A methionine lies at the heart of this site on the SPP1 family predicted phage head-tail adaptor from Novosphingobium. With nearby valines and a proline, it forms a nonpolar patch bordered by charged side chains.

The target sequence is: MAAAGKYDRRIQFERRVETRVGPHNRVTVTWEPVLPKAWAQVQDVLPSRGESVVEGMSLAKRPCRIRCRYREDVSGDMRIDYRGRKLRIVSGPVEVSRREELEMMAEEWSTEGAAP

The starting design, a 72-residue minibinder, is: SRRREDRIVYLLYRERHFQLQLYKYLYRRFRREQGDAAGAAATLAALRRAARRAARLERRARRYLERRARAQ

Co-folded model of the target and the binder:
């Protein structure tokens, strides 16, 4: 298929929506899907061969590189639902070649709302 | 051909630029979130190397994008 099977993972971009509740300036944050879902390449970040600087990252969360087809409706303040896990965009998205591809770096969202 | 070569240079620039962003992220994480001074120092060295690598290609990559934008 297009991209020779490169985009073999399914992701859902979500945008942050603030809703003012009542006259007391309470702000509730919800996340709405930005349709449609995207086919994406999701890669663990790999160190350059021979570099050990990334080994210190094994303790917590690992960033991943995400690539998908270009679309105008994705921005860096969005989050990503991937297999039920929420990812925070920590770099990008940036356009790779004009209007061909988006590339970004994301990490697993820590414990936002995990308790409730 | 020259068009193919320009595209290859641009794609290489994108890889170098991603590597730079990765080392920026690692530096922030080591320094501010984990308090790992040794990891931060090693990452800073890698970050500086990645910045130089990306800078070498930046002008050609920018020109490629500009030509492509004009053609479309």
């Amino acid at each position: 298929m297009a991209a020779a099977g490169k985009y073999d993972r399914r992701i859902q971009f979500e945008r942050r929506v603030e809703t003012r509740v009542g006259p007391h300036n309470r702000v509730t944050v919800t996340w709405e899907p930005v349709l449609p879902k995207a086919w994406a390449q999701v890669q663990d970040v790999l160190p350059s061969r021979g570099e050990s600087v990334v080994e210190g990252m094994s303790l917590a969360k690992r960033p991943c590189r995400i690539r998908c087809r270009y679309r105008e409706d994705v921005s860096g303040d969005m989050r990503i639902d991937y297999r039920g896990r929420k990812l925070r965009i920590v770099s990008g998205p940036v356009e790779v070649s004009r209007r061909e591809e988006l590339e970004m770096m994301a990490e697993e969202w820590s414990t936002e709302g995990a308790a409730p | 051909s020259r068009r193919r070569e320009d595209r290859i240079v641009y794609l290489l620039y994108r890889e170098r630029h991603f590597q730079l962003q990765l080392y920026k992220y690692l530096y922030r994480r080591f320094r501010r979130e984990q308090g790992d001074a040794a990891g931060a120092a090693a990452t800073l060295a890698a970050l500086r190397r990645a910045a130089r690598r990306a800078a070498r290609l930046e002008r050609r990559a920018r020109r490629y994008l500009e030509r492509r934008a004009r053609a479309q």

The binder's first helix lays Phe18, Leu22 and Tyr25 against that methionine, target Met105, while both of its helices form salt bridges with the target. All structures and binding effects here are computed, and however plausible, none is measured. Mutations are always in the binder, and each design is compared with the baseline, the best design so far.

## Design 1

Is predicted binding diminished by Arg7Asn, Arg14Tyr and Arg49Asn? Yes, greatly. In the baseline, these arginines form salt bridges with target Glu100, Glu103 and Glu51, respectively. All the replacements are neutral, and the variant has no reliable placement on the target. Lost charge pairing is a likely cause, though no single mutation can be blamed.

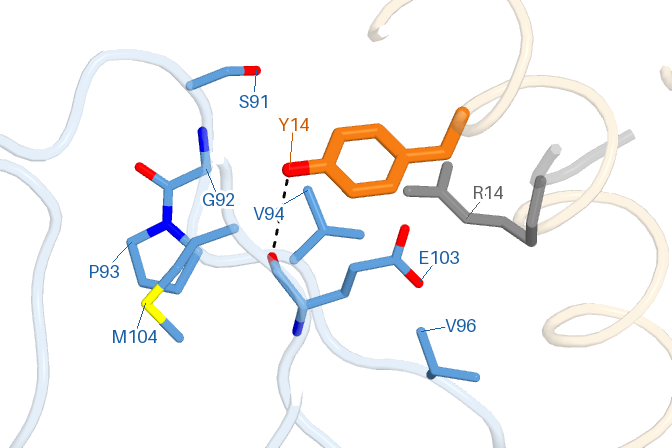
Arg14Tyr is shown with the old side chain in gray, the new in orange, and target residues including Val94, Val96 and Glu103 in blue. Here and below, any dashes link polar atoms that lie close in one sampled model; the discussion ignores those that don't recur across predictions.

## Design 2

Can the Tyr25Leu, Ala42Gly variant out-bind the baseline? No, it is predicted to fall far short. Binder Tyr25 rests on target Pro63, Val90, Met105 and Glu107 and hydrogen-bonds to that glutamate, while binder Ala42 only grazes target Val53. Leucine has neither the ring nor a polar tip, which may be why no clear binding mode emerges.

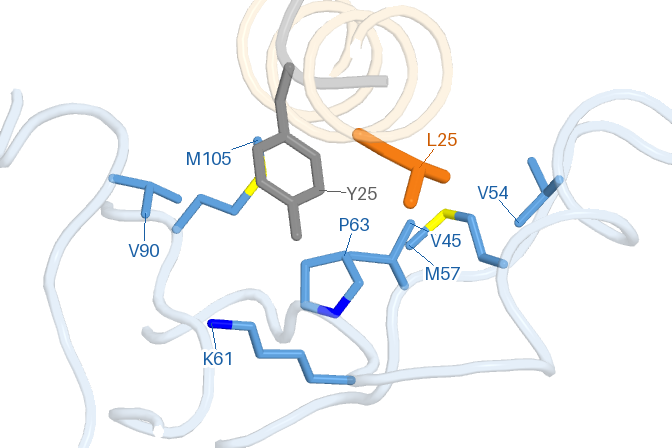
Tyr25Leu is overlaid on the baseline pose near target Pro63, Val90 and Met105.

## Design 3

Would Phe18Met, Leu22Val and Arg68Ala make the binder better? Probably not; the prediction is far worse, with no convincing complex. Binder Phe18 lies against target Arg65, Glu103 and Met105, and binder Leu22 against target Val45 and Met105. A flexible methionine and a shorter valine may cover this surface poorly, and alanine cannot keep binder Arg68's salt bridge to target Glu100.

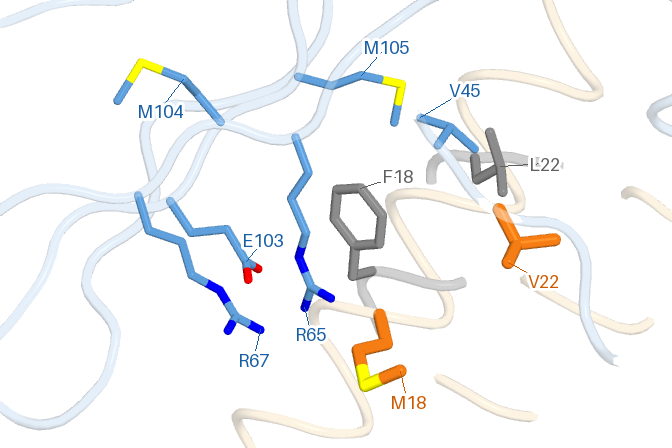
Phe18Met and Leu22Val are overlaid on the baseline pose near target Val45, Arg65 and Met105.

## Design 4

Does the Glu5Tyr, Tyr25His, Ala42Gly variant lose affinity? Yes, predicted affinity drops sharply, and its placement becomes uncertain. Binder Glu5 and Ala42 have little to do with the target, so the main change at the interface is a smaller ring facing target Pro63 and Met105. That could loosen the fit, but the three effects cannot be separated here.

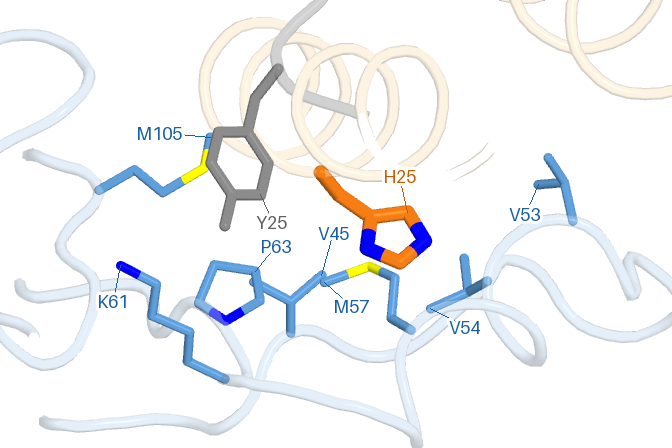
Tyr25His is superimposed on the baseline pose beside target Met57, Pro63 and Met105.

## Design 5

Is the Gln19Thr, Arg29Tyr, Arg49Lys variant better, worse or tied? Far worse, as modelled, with no dependable pose. Binder Gln19 hydrogen-bonds to target Ser48, binder Arg29 to the backbone of target Lys61, and binder Arg49 pairs with target Glu51. The replacements all have polar groups, but their different reach and shape may not suit these partners.

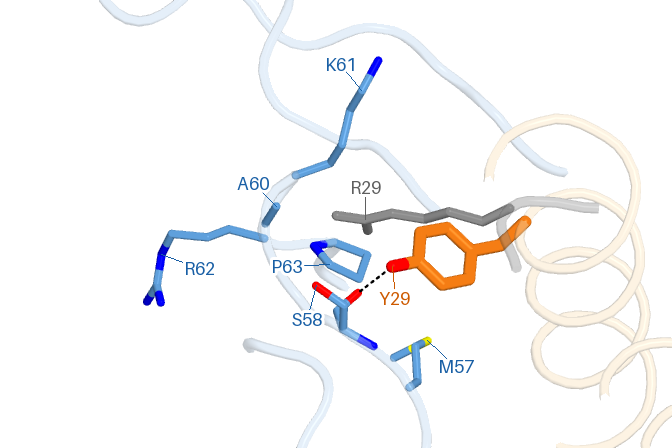
Arg29Tyr appears beside target Met57, Lys61 and Pro63.

## Design 6

Is binding diminished by Tyr10Gln, Leu22Glu and Arg29Leu? Yes, predicted binding is much weaker, and the complex is poorly defined. Binder Tyr10 hydrogen-bonds to the target backbone at Glu95 and Ser97 and leans on target Val96. Its ring is now gone, as is the hydrogen-bonding tip of binder Arg29. Leu22Glu would also bury a charge against target Val45 and Met105, which is probably costly.

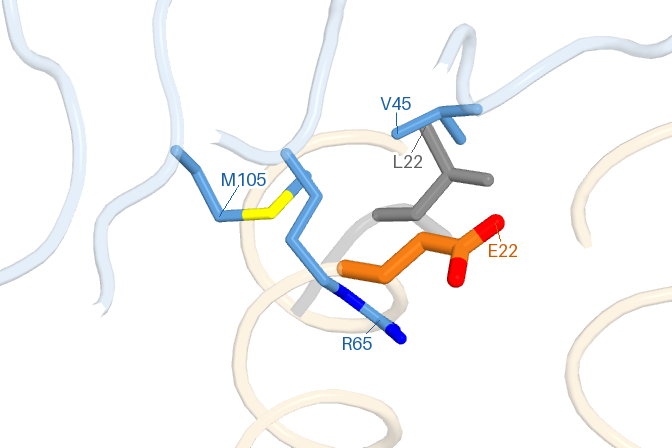
Leu22Glu is shown with target Val45, Arg65 and Met105.

## Design 7

Can the Arg14Glu, Arg68Asn variant out-bind the baseline? No, its computed binding falls short. Binder Arg14 touches target Val96 and pairs with target Glu103, whereas glutamate puts a negative charge near that same acid. Binder Asn68 finds no lasting partner in place of the salt bridge to target Glu100. Both changes suggest that this acidic edge prefers a positive neighbor.

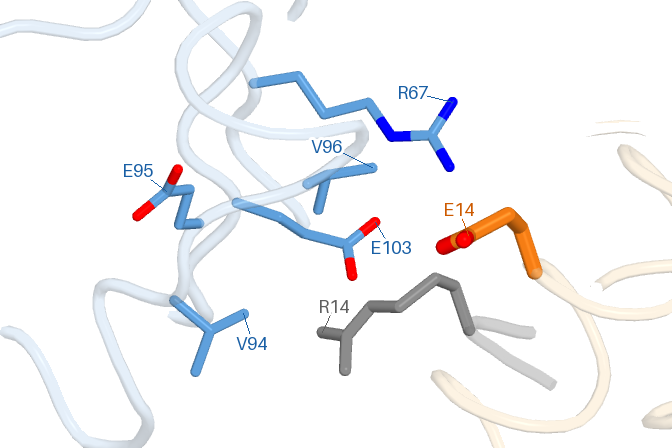
Arg14Glu appears near target Arg67, Val96 and Glu103.

## Design 8

Would Ile8Tyr, Ala50Lys and Arg59Tyr improve the binder? Probably, yes; the prediction is better, and all three enter the baseline. On the second helix, binder Lys50 reaches target Val53 where alanine makes no steady contact, presumably using its long hydrocarbon stem. Binder positions 8 and 59 stay out of the interface. Elsewhere, binder Arg14 gains a salt bridge to target Glu101 but nears the target's positive Lys6 and Arg67. The credit belongs to the set.

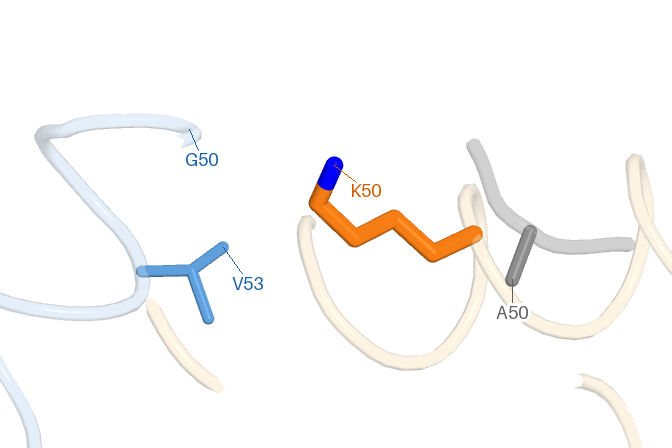
Ala50Lys is shown near target Gly50 and Val53, with the old binder laid onto the new pose.

## Design 9

Does the Phe18Val, Lys50Ser variant lose affinity? Yes, a large loss is predicted, and it cannot be placed with confidence. Both side chains shrink. Valine probably cannot span target Val45, Arg65, Glu103 and Met105 as the phenyl ring does, and serine may be too short to reach target Val53.

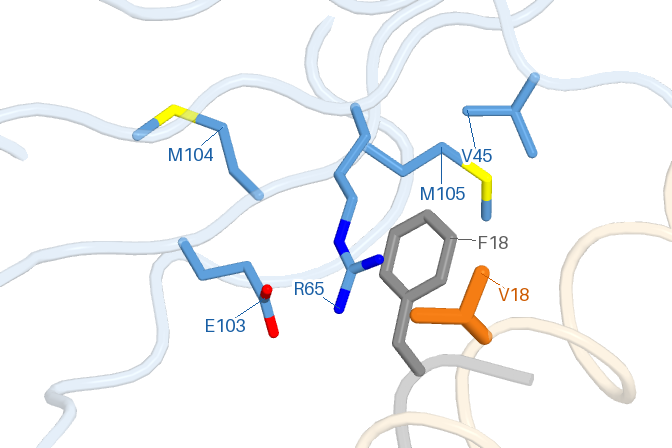
Phe18Val is overlaid on the baseline pose among target Val45, Arg65, Glu103 and Met105.

## Design 10

Do Tyr10Pro, Tyr25Met and Phe30Tyr come out better, worse or level? Much worse in the prediction, with no settled pose. The binder gives up its hydrogen-bonding rings at target Ser97 and Glu107, and adds a hydroxyl to the ring that meets target Met57. Proline, lacking a backbone amide hydrogen, may also disrupt the first helix.

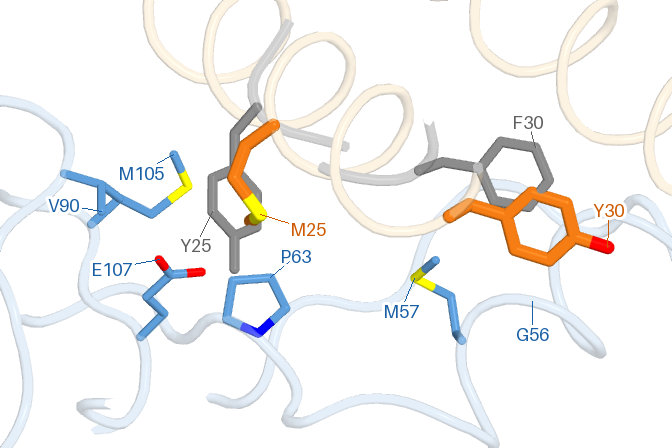
Tyr25Met and Phe30Tyr appear with target Met57, Pro63, Met105 and Glu107.

## Design 11

Is modelled binding diminished by Glu15Leu and Leu22Met? Yes, severely, and no trustworthy complex results. Leucine cannot replace binder Glu15's salt bridge to target Arg65. Methionine keeps binder position 22 nonpolar but may fit target Val45 and Met105 less snugly than branched leucine. Either change could be responsible.

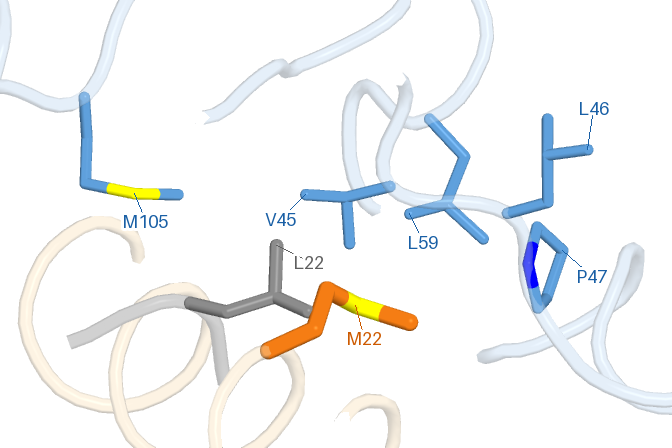
Leu22Met is shown near target Val45, Leu46 and Met105.

## Design 12

Can the Glu15Pro, Tyr25Ser, Gln34Glu variant out-bind the baseline? No, it is expected to fall well short, and its pose is unresolved. Proline removes the charge facing target Arg65 and may bend the helix, while serine would leave target Val90 and Met105 less covered. Glutamate also cannot donate a hydrogen bond to the backbone of target Ser58, binder Gln34's partner.

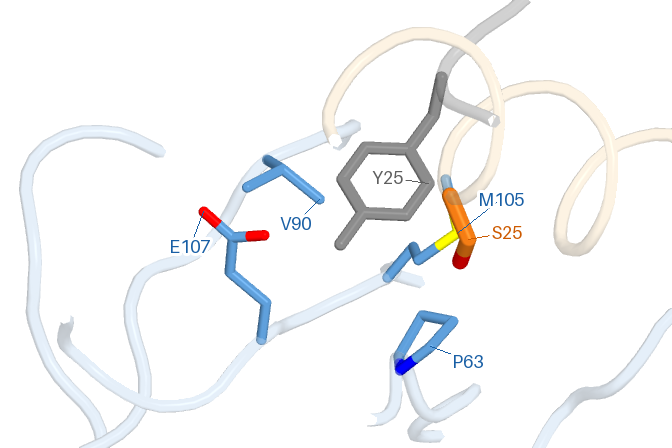
Tyr25Ser is superimposed on the baseline pose beside target Pro63, Val90, Met105 and Glu107.

## Design 13

Would Arg14Lys, Phe30Trp and Lys50Val make the binder better? Probably not; it looks far worse, with no reliable docking. The original residues meet target Val96 and Glu101, target Met57, and target Val53, respectively. Lysine keeps the charge, tryptophan stays aromatic and valine offers nonpolar surface, so the result suggests that size and shape matter alongside chemical class.

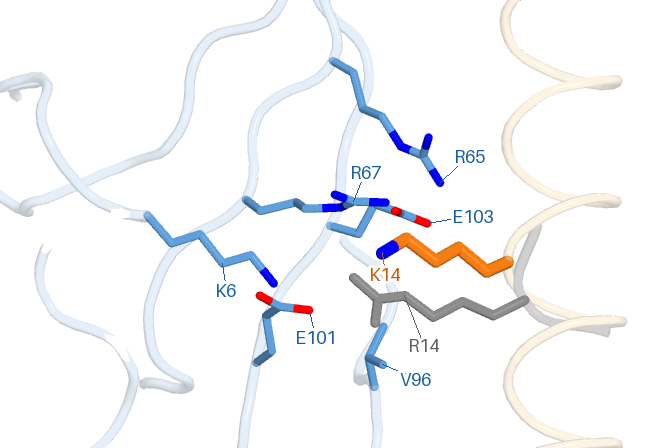
Arg14Lys is overlaid on the baseline pose near target Lys6, Arg67, Val96 and Glu101.

## Design 14

Does the Arg16Tyr, Tyr25His variant lose affinity? No, it gains predicted affinity, and both mutations are carried forward. Binder His25 lets go of target Pro63 but still lies against target Val90, Met105 and Glu107, keeping the hydrogen bond to the glutamate. Binder position 16 has no steady partner before or after. Elsewhere, binder Glu33 pairs with target Lys61, and binder Arg14 is no longer close to target Lys6.

Histidine appears to preserve tyrosine's role as a hydrogen-bonding ring. Yet the same mutation belongs to the much poorer design 4, so its value probably depends on the surrounding sequence.

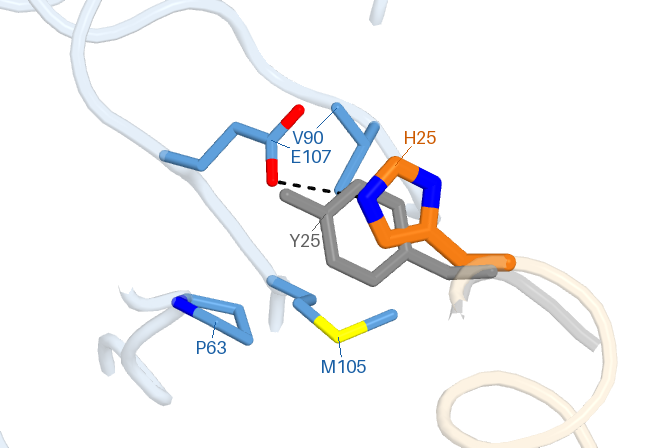
Tyr25His appears with target Pro63, Val90, Met105 and Glu107.

## Design 15

Better, worse or tied: where does the Glu5Tyr, His25Tyr, Gln34Leu variant land? Far worse, as computed. The restored binder Tyr25 has the same partners as histidine, and binder Tyr5 has no steady ones. Gln34Leu, however, removes the hydrogen bond to the backbone of target Ser58. Binder Leu26 also parts from target Leu46, and binder Leu47 from target Met57, so a looser hold on these loops may contribute.

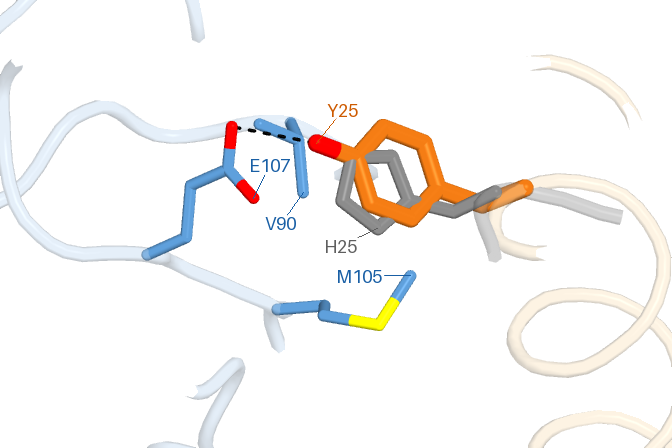
His25Tyr is shown beside target Val90, Met105 and Glu107.

## Design 16

Is binding diminished by Arg14Thr, Glu15Leu and Ala46Glu? Yes, predicted binding falls steeply, leaving no clear pose. The first two mutations remove the charges that pair with target Glu103 and Arg65. The third puts an acid where alanine nestles against target Val53. Each is a plausible cost, though none is isolated.

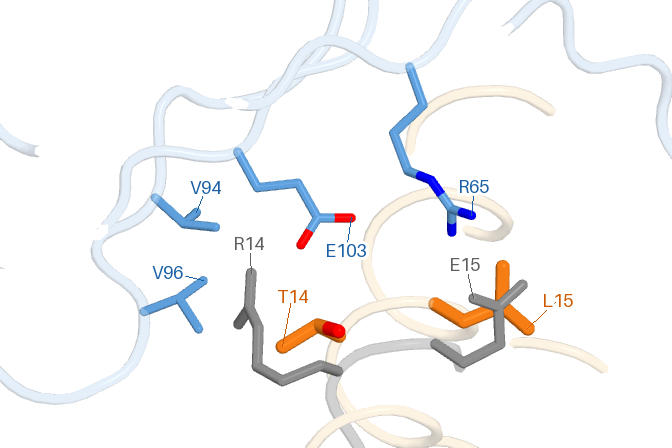
Arg14Thr and Glu15Leu appear near target Arg65, Val94, Val96 and Glu103.

## Design 17

Can the Glu5Tyr, His17Asp variant out-bind the baseline? No, it is predicted to fall short. Neither position holds a lasting target contact before or after, so the effect seems indirect. Binder Arg14 gains contact with target Val94, but binder Gln34 loses its hydrogen bond to target Ser58, and binder Leu47 leaves target Val53 and Met57.

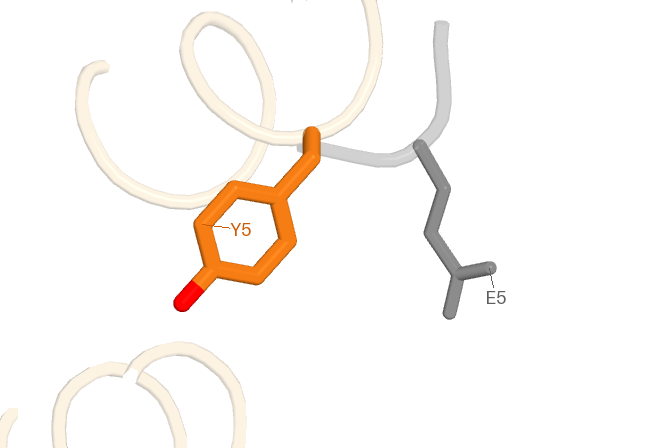
Glu5Tyr is shown with the old binder laid onto the new pose and no target residue close enough to draw.

## Design 18

Would Glu5Tyr, His17Asp and Ala42Gly make the binder better? Probably, yes; the prediction improves, and all three are kept. None of these positions steadily touches the target, before or after. Binder Arg14 gains target Val94 but loses its salt bridge to target Glu103, and binder His25 loses contact with target Met105.

Only Ala42Gly separates this design from design 17, so it makes the difference in this setting, though the contacts do not explain why. It is also present in designs 2 and 4, which cautions against expecting a general benefit.

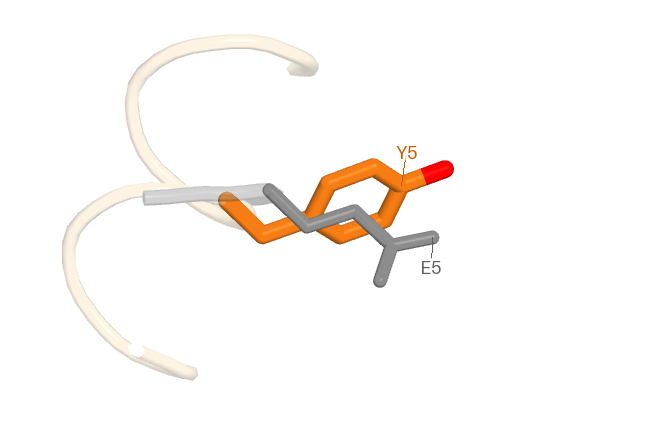
Glu5Tyr is shown with no target residue near enough to draw.

## What the target wants

Design 18 is the best overall, and its sequence is: SRRRYDRYVYLLYREYDFQLQLYKHLYRRFRREQGDAAGAAGTLAALRRKARRAARLEYRARRYLERRARAQ

It carries Glu5Tyr, Ile8Tyr, Arg16Tyr, His17Asp, Tyr25His, Ala42Gly, Ala50Lys and Arg59Tyr. It is predicted to be far better than the start, with a confidently modelled interface.

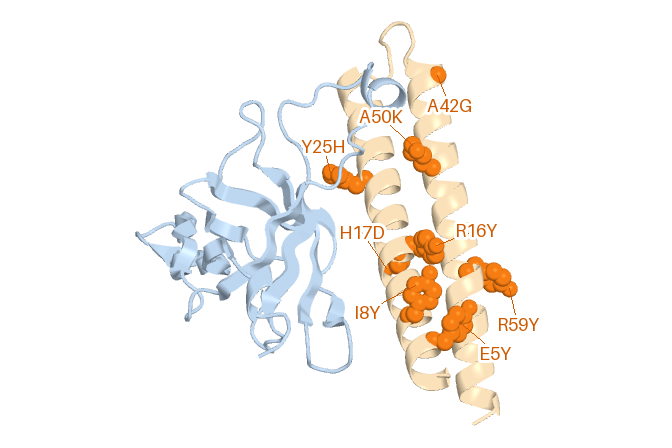
The final complex shows the target in pale blue and the binder in pale orange, with side chains that differ from the start as orange spheres.

The predictions favor a helix with a nonpolar stripe. Binder Phe18 and Leu22 supply a ring and a branched aliphatic side chain over target Val45 and Met105, while binder Leu26 and Phe30 cover target Met57. From the second helix, binder Leu47 and the long Lys50 reach target Val53. Binder position 25 appears to need a hydrogen-bonding ring facing target Glu107, either histidine or tyrosine depending on context.

Around this core, the predictions favor matched polar partners. Binder Glu15 and Glu33 pair with target Arg65 and Lys61, binder Arg29 links target Glu107 and the backbone of target Lys61, and binder Arg7 and Tyr10 hydrogen-bond to target Ser97. Arginine stays at binder position 14 in every baseline, although its partners shift.

They disfavor designs that shrink or charge the core at binder positions 18 and 22, drop the ring at 25, replace Arg14 or Glu15, or put proline in the first helix. These lessons come from combined mutations, and context counts: all three mutations of design 4 end up in the best design. The favored combinations preserve the central contacts and keep hold of the target's Val53 and Met57.